Side-chain choices in a minibinder against a Pseudomonas histidine kinase

The target was a histidine kinase from Pseudomonas, or possibly one domain of it, with this sequence: MLNGNEWQQLHAEFLSDTQTLMCRADECLSHLELISDDRDAMECLLTTLQHIAGEADTHGVETVSGFARQLRYLLYFAHAAGQLQPKALHTLKCCFELMAWQLELIDPQTGSLALDDCEQRDLLDAFACQCGAGTRAHNVAVNPGWTVSGGKYDGLAPERADHREAP

The binder, 65 residues long, started as: SEFREIAILLARLLAGEGAEASAIAERLKELGGGQEEFDHIREVFKPAEHPQIVEVEREFLRLNQ

A model of the two together, with the target as the first chain:
Amino acid sequence: MLNGNEWQQLHAEFLSDTQTLMCRADECLSHLELISDDRDAMECLLTTLQHIAGEADTHGVETVSGFARQLRYLLYFAHAAGQLQPKALHTLKCCFELMAWQLELIDPQTGSLALDDCEQRDLLDAFACQCGAGTRAHNVAVNPGWTVSGGKYDGLAPERADHREAP
Amino acid sequence: SEFREIAILLARLLAGEGAEASAIAERLKELGGGQEEFDHIREVFKPAEHPQIVEVEREFLRLNQ
């Protein structure tokens, strides 16, 4: 019988390992601030995100796992475009700070984390907007892109009433 | 341009966070054909490693018949 910290005691290695992963990510981000196309730092950061997501998933922390997975795919897509602007790196740091803060809020008895995803969505939208500005000779002001999650279909066309099986 | 919206939807689809392949394909079509964007997606996310991309491709081809 655990003494009110049942989840935390069973998952102490996860919390310690994730803290180490956050420190590693911070080191990778510091390298990218100095050398924006440092491939070793980028690969380390992508691997670190994959680890955070996998560990959180294994330990039932869906809120952090889902965020880390989405961020990893966005980062991978941005990496294929070749560089991260300083504003995008700042937003990426905010993403890791949010994850670290959310991990501190996990109920030590139950492992539950009852947070909405508004902050996560806002950061992902900001990051994607900032990465897109660098890849396509893009002329649109960067500020309005923050509202992607506000619409019912995030700027998609009307409902897909006609997407029937074609074959 | 509006490519960042596709990137967000792809990240959600690949992460299993509620996006649908059909919605991505429809948005690519609305961007005026979407062929160049889809080719870029395939280069980044190999279909052999990301089966969700196969679903997006299937929906994209269906909509462009």

The site lay mainly on two helical stretches of the target. One ran from G66 to A81 and displayed R69 and the aromatic residues Y73, Y76 and F77, while the other included D125, A128 and C129. Every structure and binding effect described here was computed, not measured. Each round altered the best design so far, the incumbent, and its substitutions were kept only if the variant outranked it.

Round 1 changed the binder's first helix, with R to H at position 12 and A to D at position 15. R12 lay near the like-charged target residue R121. A15 rested against the target's R69, Q70 and Y73, and its backbone hydrogen-bonded to R69. The variant's affinity was estimated to be far lower than the incumbent's, and no reliable binding arrangement emerged. Aspartate may have crowded the space around A15, although the two substitutions could not be judged separately.

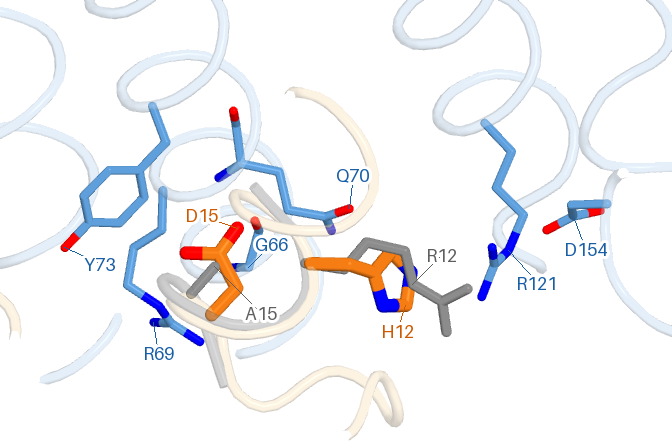
R to H at position 12 and A to D at position 15, with old side chains in gray, new ones in orange and target residues, including R69, Q70, Y73 and R121, in blue. Each close-up shows one of several predicted models, with close polar atoms joined by dashes; some don't hold up in repeat predictions, and the text doesn't count them.

Round 2 substituted I to V at position 8, where isoleucine lay against the target's D125 and A128. Predicted binding was severely impaired. The binder could not be placed with confidence, which suggested that even one lost methyl group left this contact underfilled.

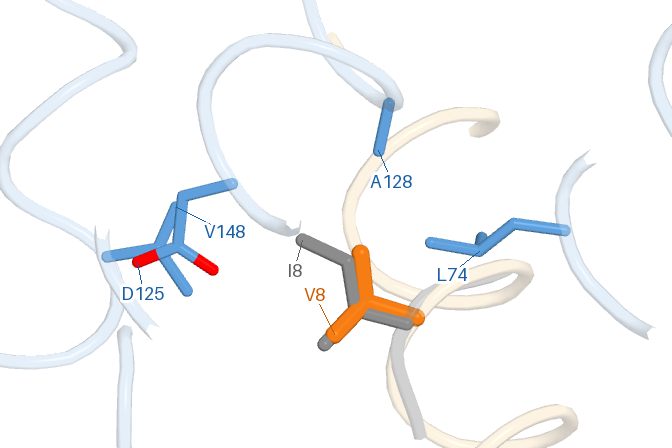
I to V at position 8, with target residues L74, D125 and A128.

Round 3 tried F to M at position 45, a loop residue whose ring met the target's Y73, Y76 and F77. Following this substitution, the modelled complex was much less stable. Its geometry became uncertain, perhaps because flexible methionine offered the aromatic cluster a less definite shape.

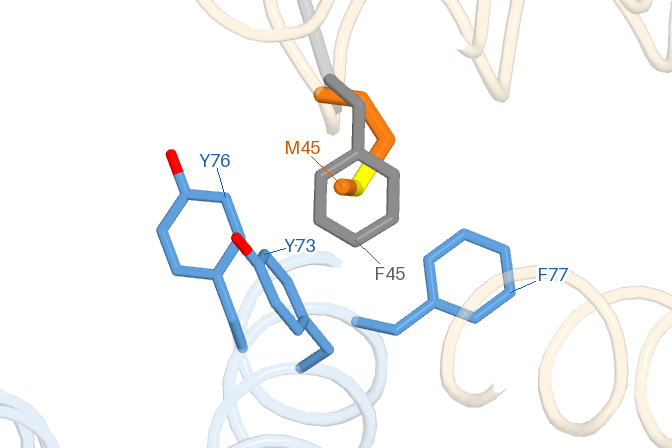
F to M at position 45, beside target residues Y73, Y76 and F77.

Round 4 made the substitution L to F at position 14, where the first helix touched the target's Y73. The computed effect on binding was strongly unfavorable. No dependable structure resulted, and the ring was probably a poor fit for the space leucine had occupied.

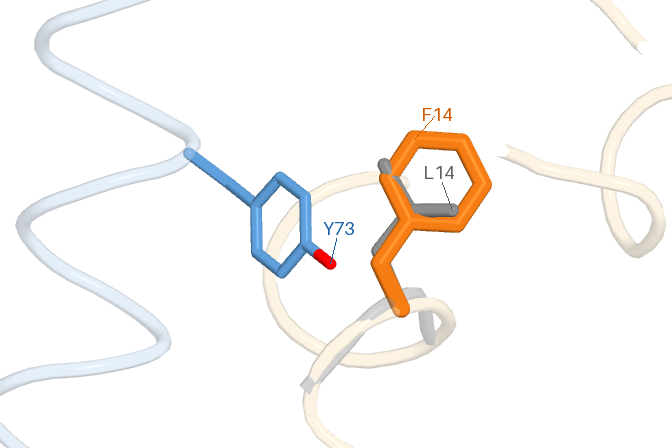
L to F at position 14, beside target residue Y73.

Round 5 combined R to A at position 4 with F to V at position 45. R4 had leaned on the target's A128 and C129, and F45 on the aromatic cluster. The pair pushed predicted binding upward, and the variant became the incumbent. The binder shifted so that A4 still met A128 and C129, V45 touched F77, and the binder's L10 newly reached F77 too. Smaller side chains may have allowed a better seating, but neither substitution could be credited alone.

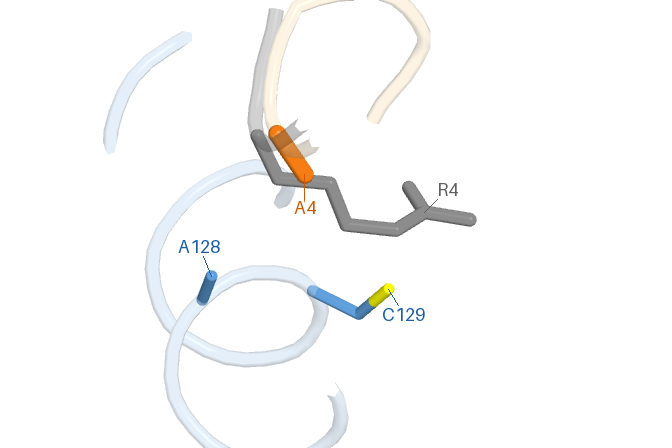
R to A at position 4, with target residues A128 and C129.

Round 6 introduced G to P at position 32, in the third helix, where glycine had no consistent contact with the target. The variant was expected to lose much of its affinity, and its placement was unresolved. Proline restricts the backbone and may have disturbed this version of the binder, but no contact explained the result.

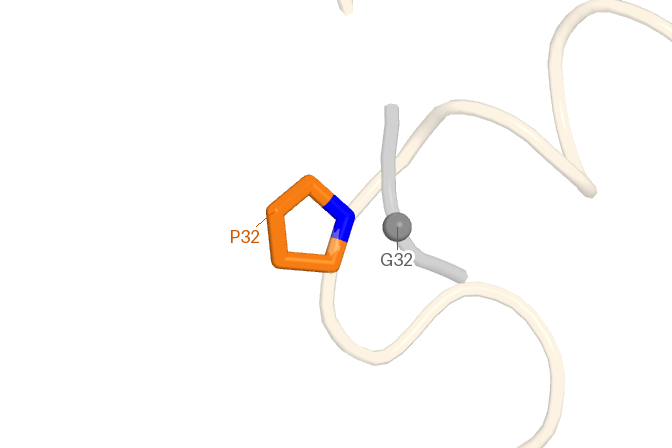
G to P at position 32, with no target residue near enough to show.

Round 7 returned to the leucine that had started against the target's Y73, with L to G at position 14. Affinity was estimated to be far below the incumbent's, with no credible arrangement of the complex. Glycine removes the side chain and tends to weaken helices. Together with round 4, this suggested a need for a medium-sized hydrophobic residue.

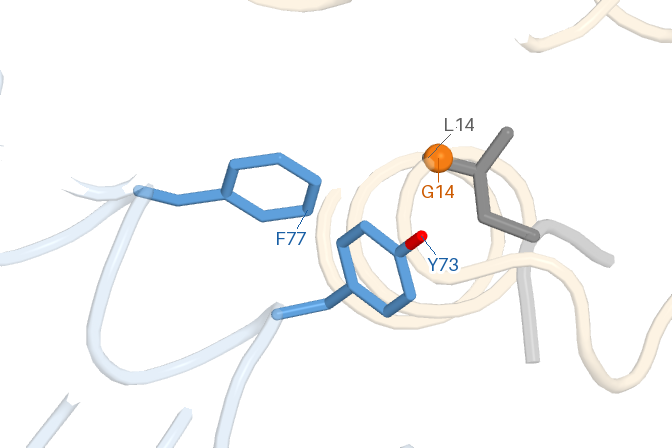
L to G at position 14, near target residues Y73 and F77.

Round 8 tested I to N at position 8, the isoleucine facing the target's D125 and A128. Modelled binding was greatly impaired, and no contacts could be trusted. Asparagine is polar and valine had been smaller, so the position appeared to need both the bulk and the nonpolar surface of isoleucine.

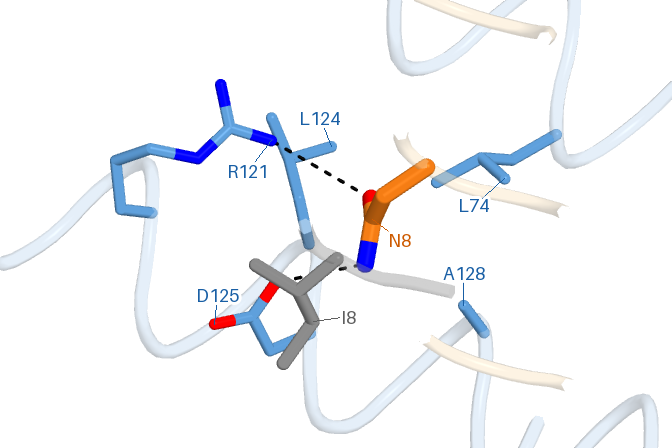
I to N at position 8, among target residues L74, L124, D125 and A128.

Round 9 substituted H to R at position 40, in the third helix. This histidine had begun against the target's F77 but now rested on W146. The complex was predicted to be about equally stable, and the incumbent stayed. The binder moved and arginine found no lasting partner, implying that the W146 contact was dispensable.

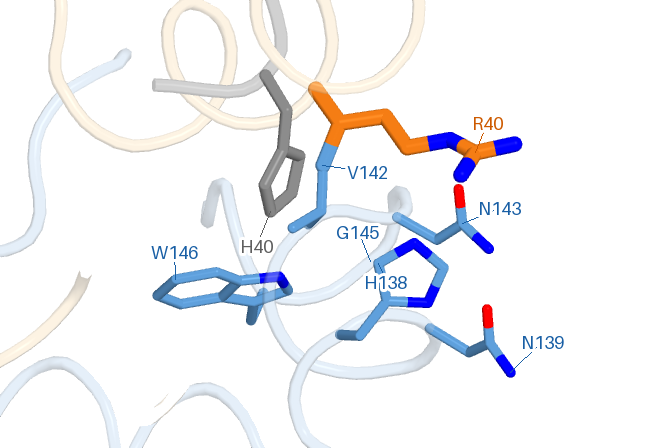
H to R at position 40, with target residues including N139, V142 and W146.

Round 10 paired A to S at position 11 with A to R at position 15. A11 touched the target's L74, while A15 still sat against R69, Q70 and Y73. The predicted effect was highly unfavorable, leaving no well-defined complex. Serine may have put a hydroxyl in a nonpolar spot, or arginine may have brought too much bulk and positive charge beside R69.

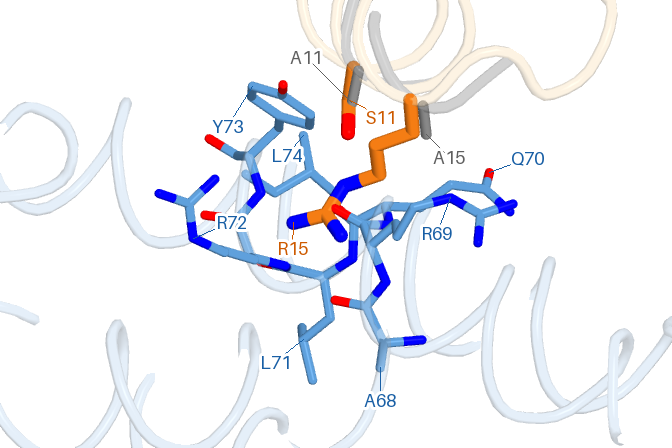
A to S at position 11 and A to R at position 15, facing target residues A68 through L74.

Round 11 altered the amino terminus, with S to R at position 1 and E to Q at position 2. S1 grazed the target's C129, G132 and R136, and E2 had no regular partner. These substitutions pushed computed binding downward. The binder shifted, R1 brushed only C129, and Q2 remained unengaged. Added positive charge near the target's R136 was a possible cause, though such faint contacts settled little.

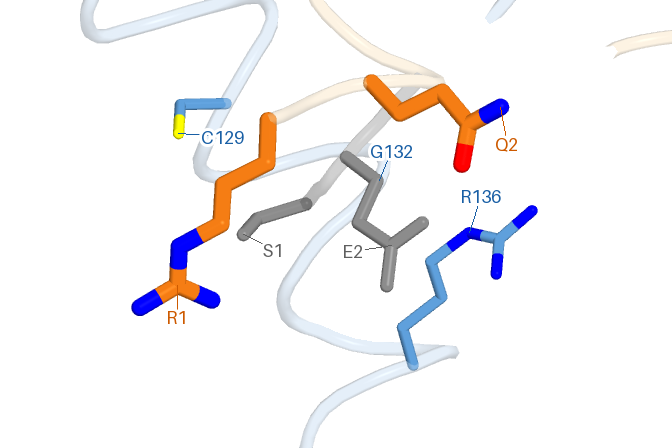
S to R at position 1 and E to Q at position 2, near target residues C129, G132 and R136.

Round 12 tried H to L at position 40, again replacing the histidine on the target's W146. The variant was expected to lose a great deal of affinity. In the repositioned binder, L40 met the target's N139 and I8 gained a contact with L74. Leucine was plausibly a poor partner for the polar N139, and the added contact evidently did not compensate.

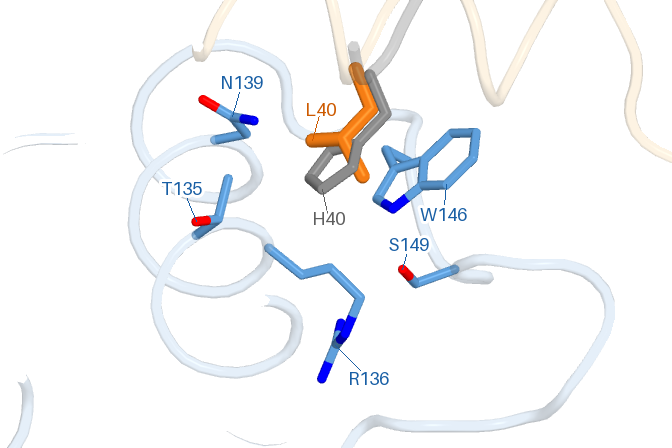
H to L at position 40, with target residues including R136, N139 and W146.

Round 13 reversed a charge with E to K at position 49, a loop residue without a persistent target contact. Estimated affinity fell far below the incumbent's, and the binder had no clear placement. The contacts did not explain this, although longer-range electrostatics or loop shape might have mattered.

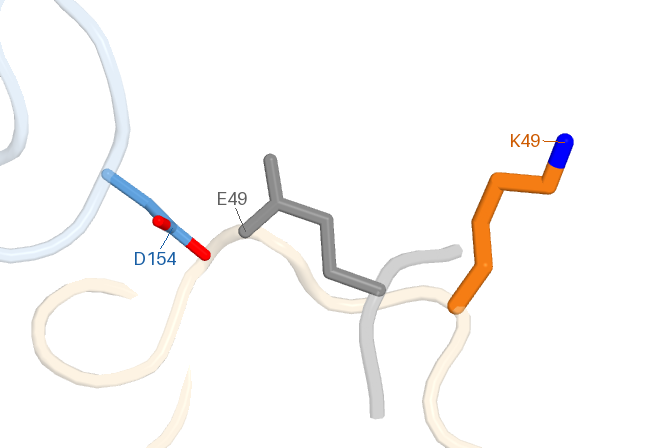
E to K at position 49, with target residue D154.

Round 14 made the single substitution A to E at position 15, against the target's R69, Q70 and Y73. Predicted binding was badly impaired. Although glutamate could in principle pair with R69, no convincing complex formed. Aspartate and arginine had also appeared here in poorly ranked variants, so limited room seemed a likelier cause than the sign of the charge.

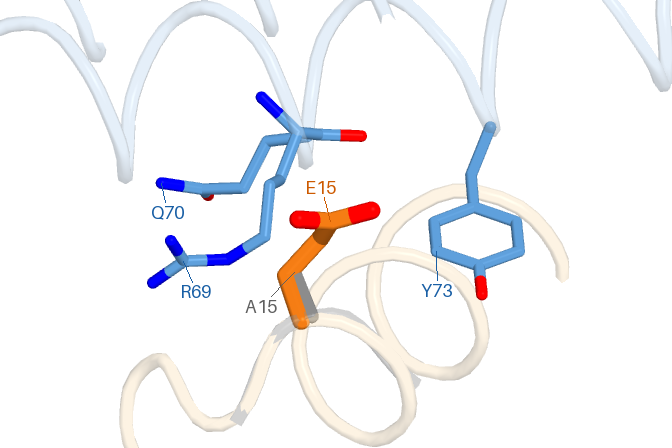
A to E at position 15, beside target residues R69, Q70 and Y73.

Round 15 changed F to Q at position 3, a first-helix residue with no sustained target contact. Following this substitution, the modelled complex was more stable, and the variant became the incumbent. The binder shifted, and Q3 just skimmed the target's G132. So light a touch hardly explained the gain, which may have come from the repositioning or from replacing an unused hydrophobic ring.

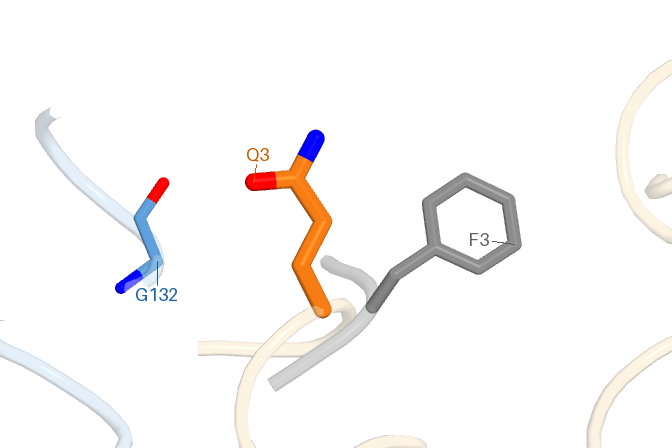
F to Q at position 3, near target residue G132.

Round 16 applied G to P at position 32 to this new incumbent, in which glycine still had no firm target contact. The computed effect was favorable, and the substitution was kept. Proline did not engage the target either, but the binder moved. Its I41 gained a contact with the target's F77, V44 lost one, and H50 lost a hydrogen bond to Y73. The effect was presumably indirect, through the backbone. Only position 3 differed from round 6, so the value of proline depended on a residue far away in sequence.

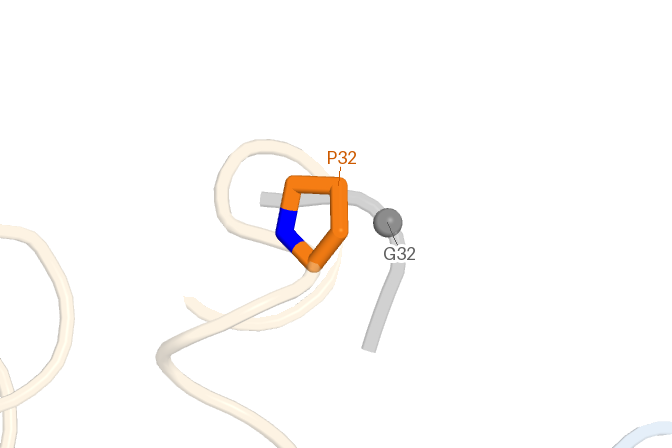
G to P at position 32, with no target residue close enough to be drawn.

Round 17 substituted H to F at position 40, where histidine now lay against the target's A81 and R136. The variant was predicted to lose affinity heavily. F40 kept both contacts and added A80, while the binder shifted, restoring the hydrogen bond from H50 to the target's Y73 but parting I41 from F77. With leucine also disfavored and arginine tolerated, the position seemed to prefer a polar side chain.

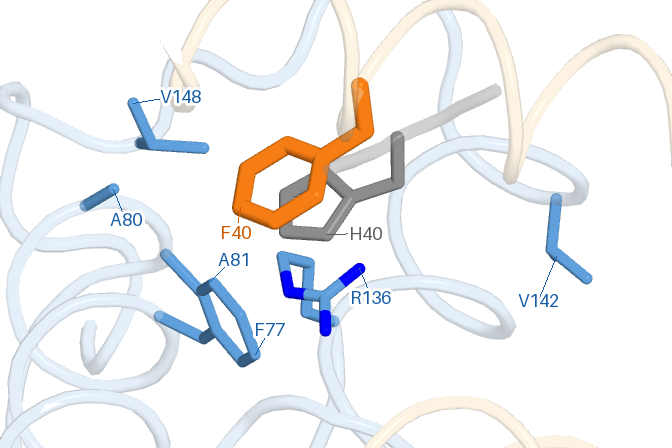
H to F at position 40, among target residues F77, A80, A81 and R136.

The best design came from round 16 and ranked far above the start in predicted binding. It carried F to Q at position 3, R to A at position 4, G to P at position 32 and F to V at position 45, giving: SEQAEIAILLARLLAGEGAEASAIAERLKELPGGQEEFDHIREVVKPAEHPQIVEVEREFLRLNQ

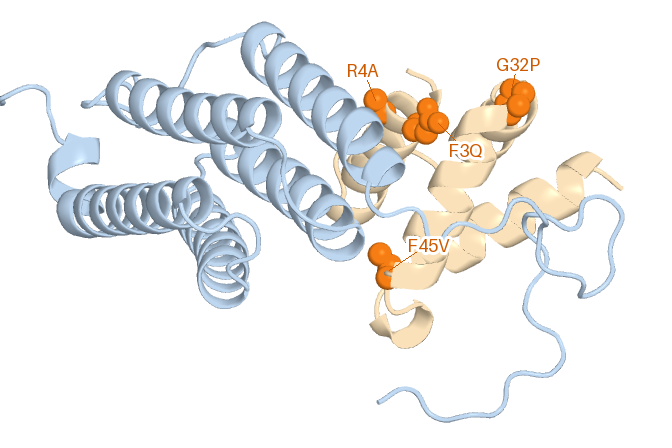
The whole final complex, with the target in pale blue, the binder in pale orange and side chains that differ from the start as orange spheres.

For this target, the predictions favored a first helix with closely sized nonpolar side chains: A4 and I8 against the target's A128 region, L10 and L14 against F77, L14 also against Y73, A11 against L74, and A15 against R69, Q70 and Y73. The binder's I41, V44 and V45 covered the target's Y76, F77 and A80. Around this core, binder residues E17 and E37 formed salt bridges with R69 and R136, and F38 and F60 met the target's L156, although none of these four was varied.

The predictions also favored a polar residue at position 40, glutamate at 49, and proline at 32 when glutamine occupied position 3. They argued against shrinking I8, making L14 much larger or smaller, placing methionine at 45, adding positive charge at the amino terminus, or replacing A15 with a larger, charged residue.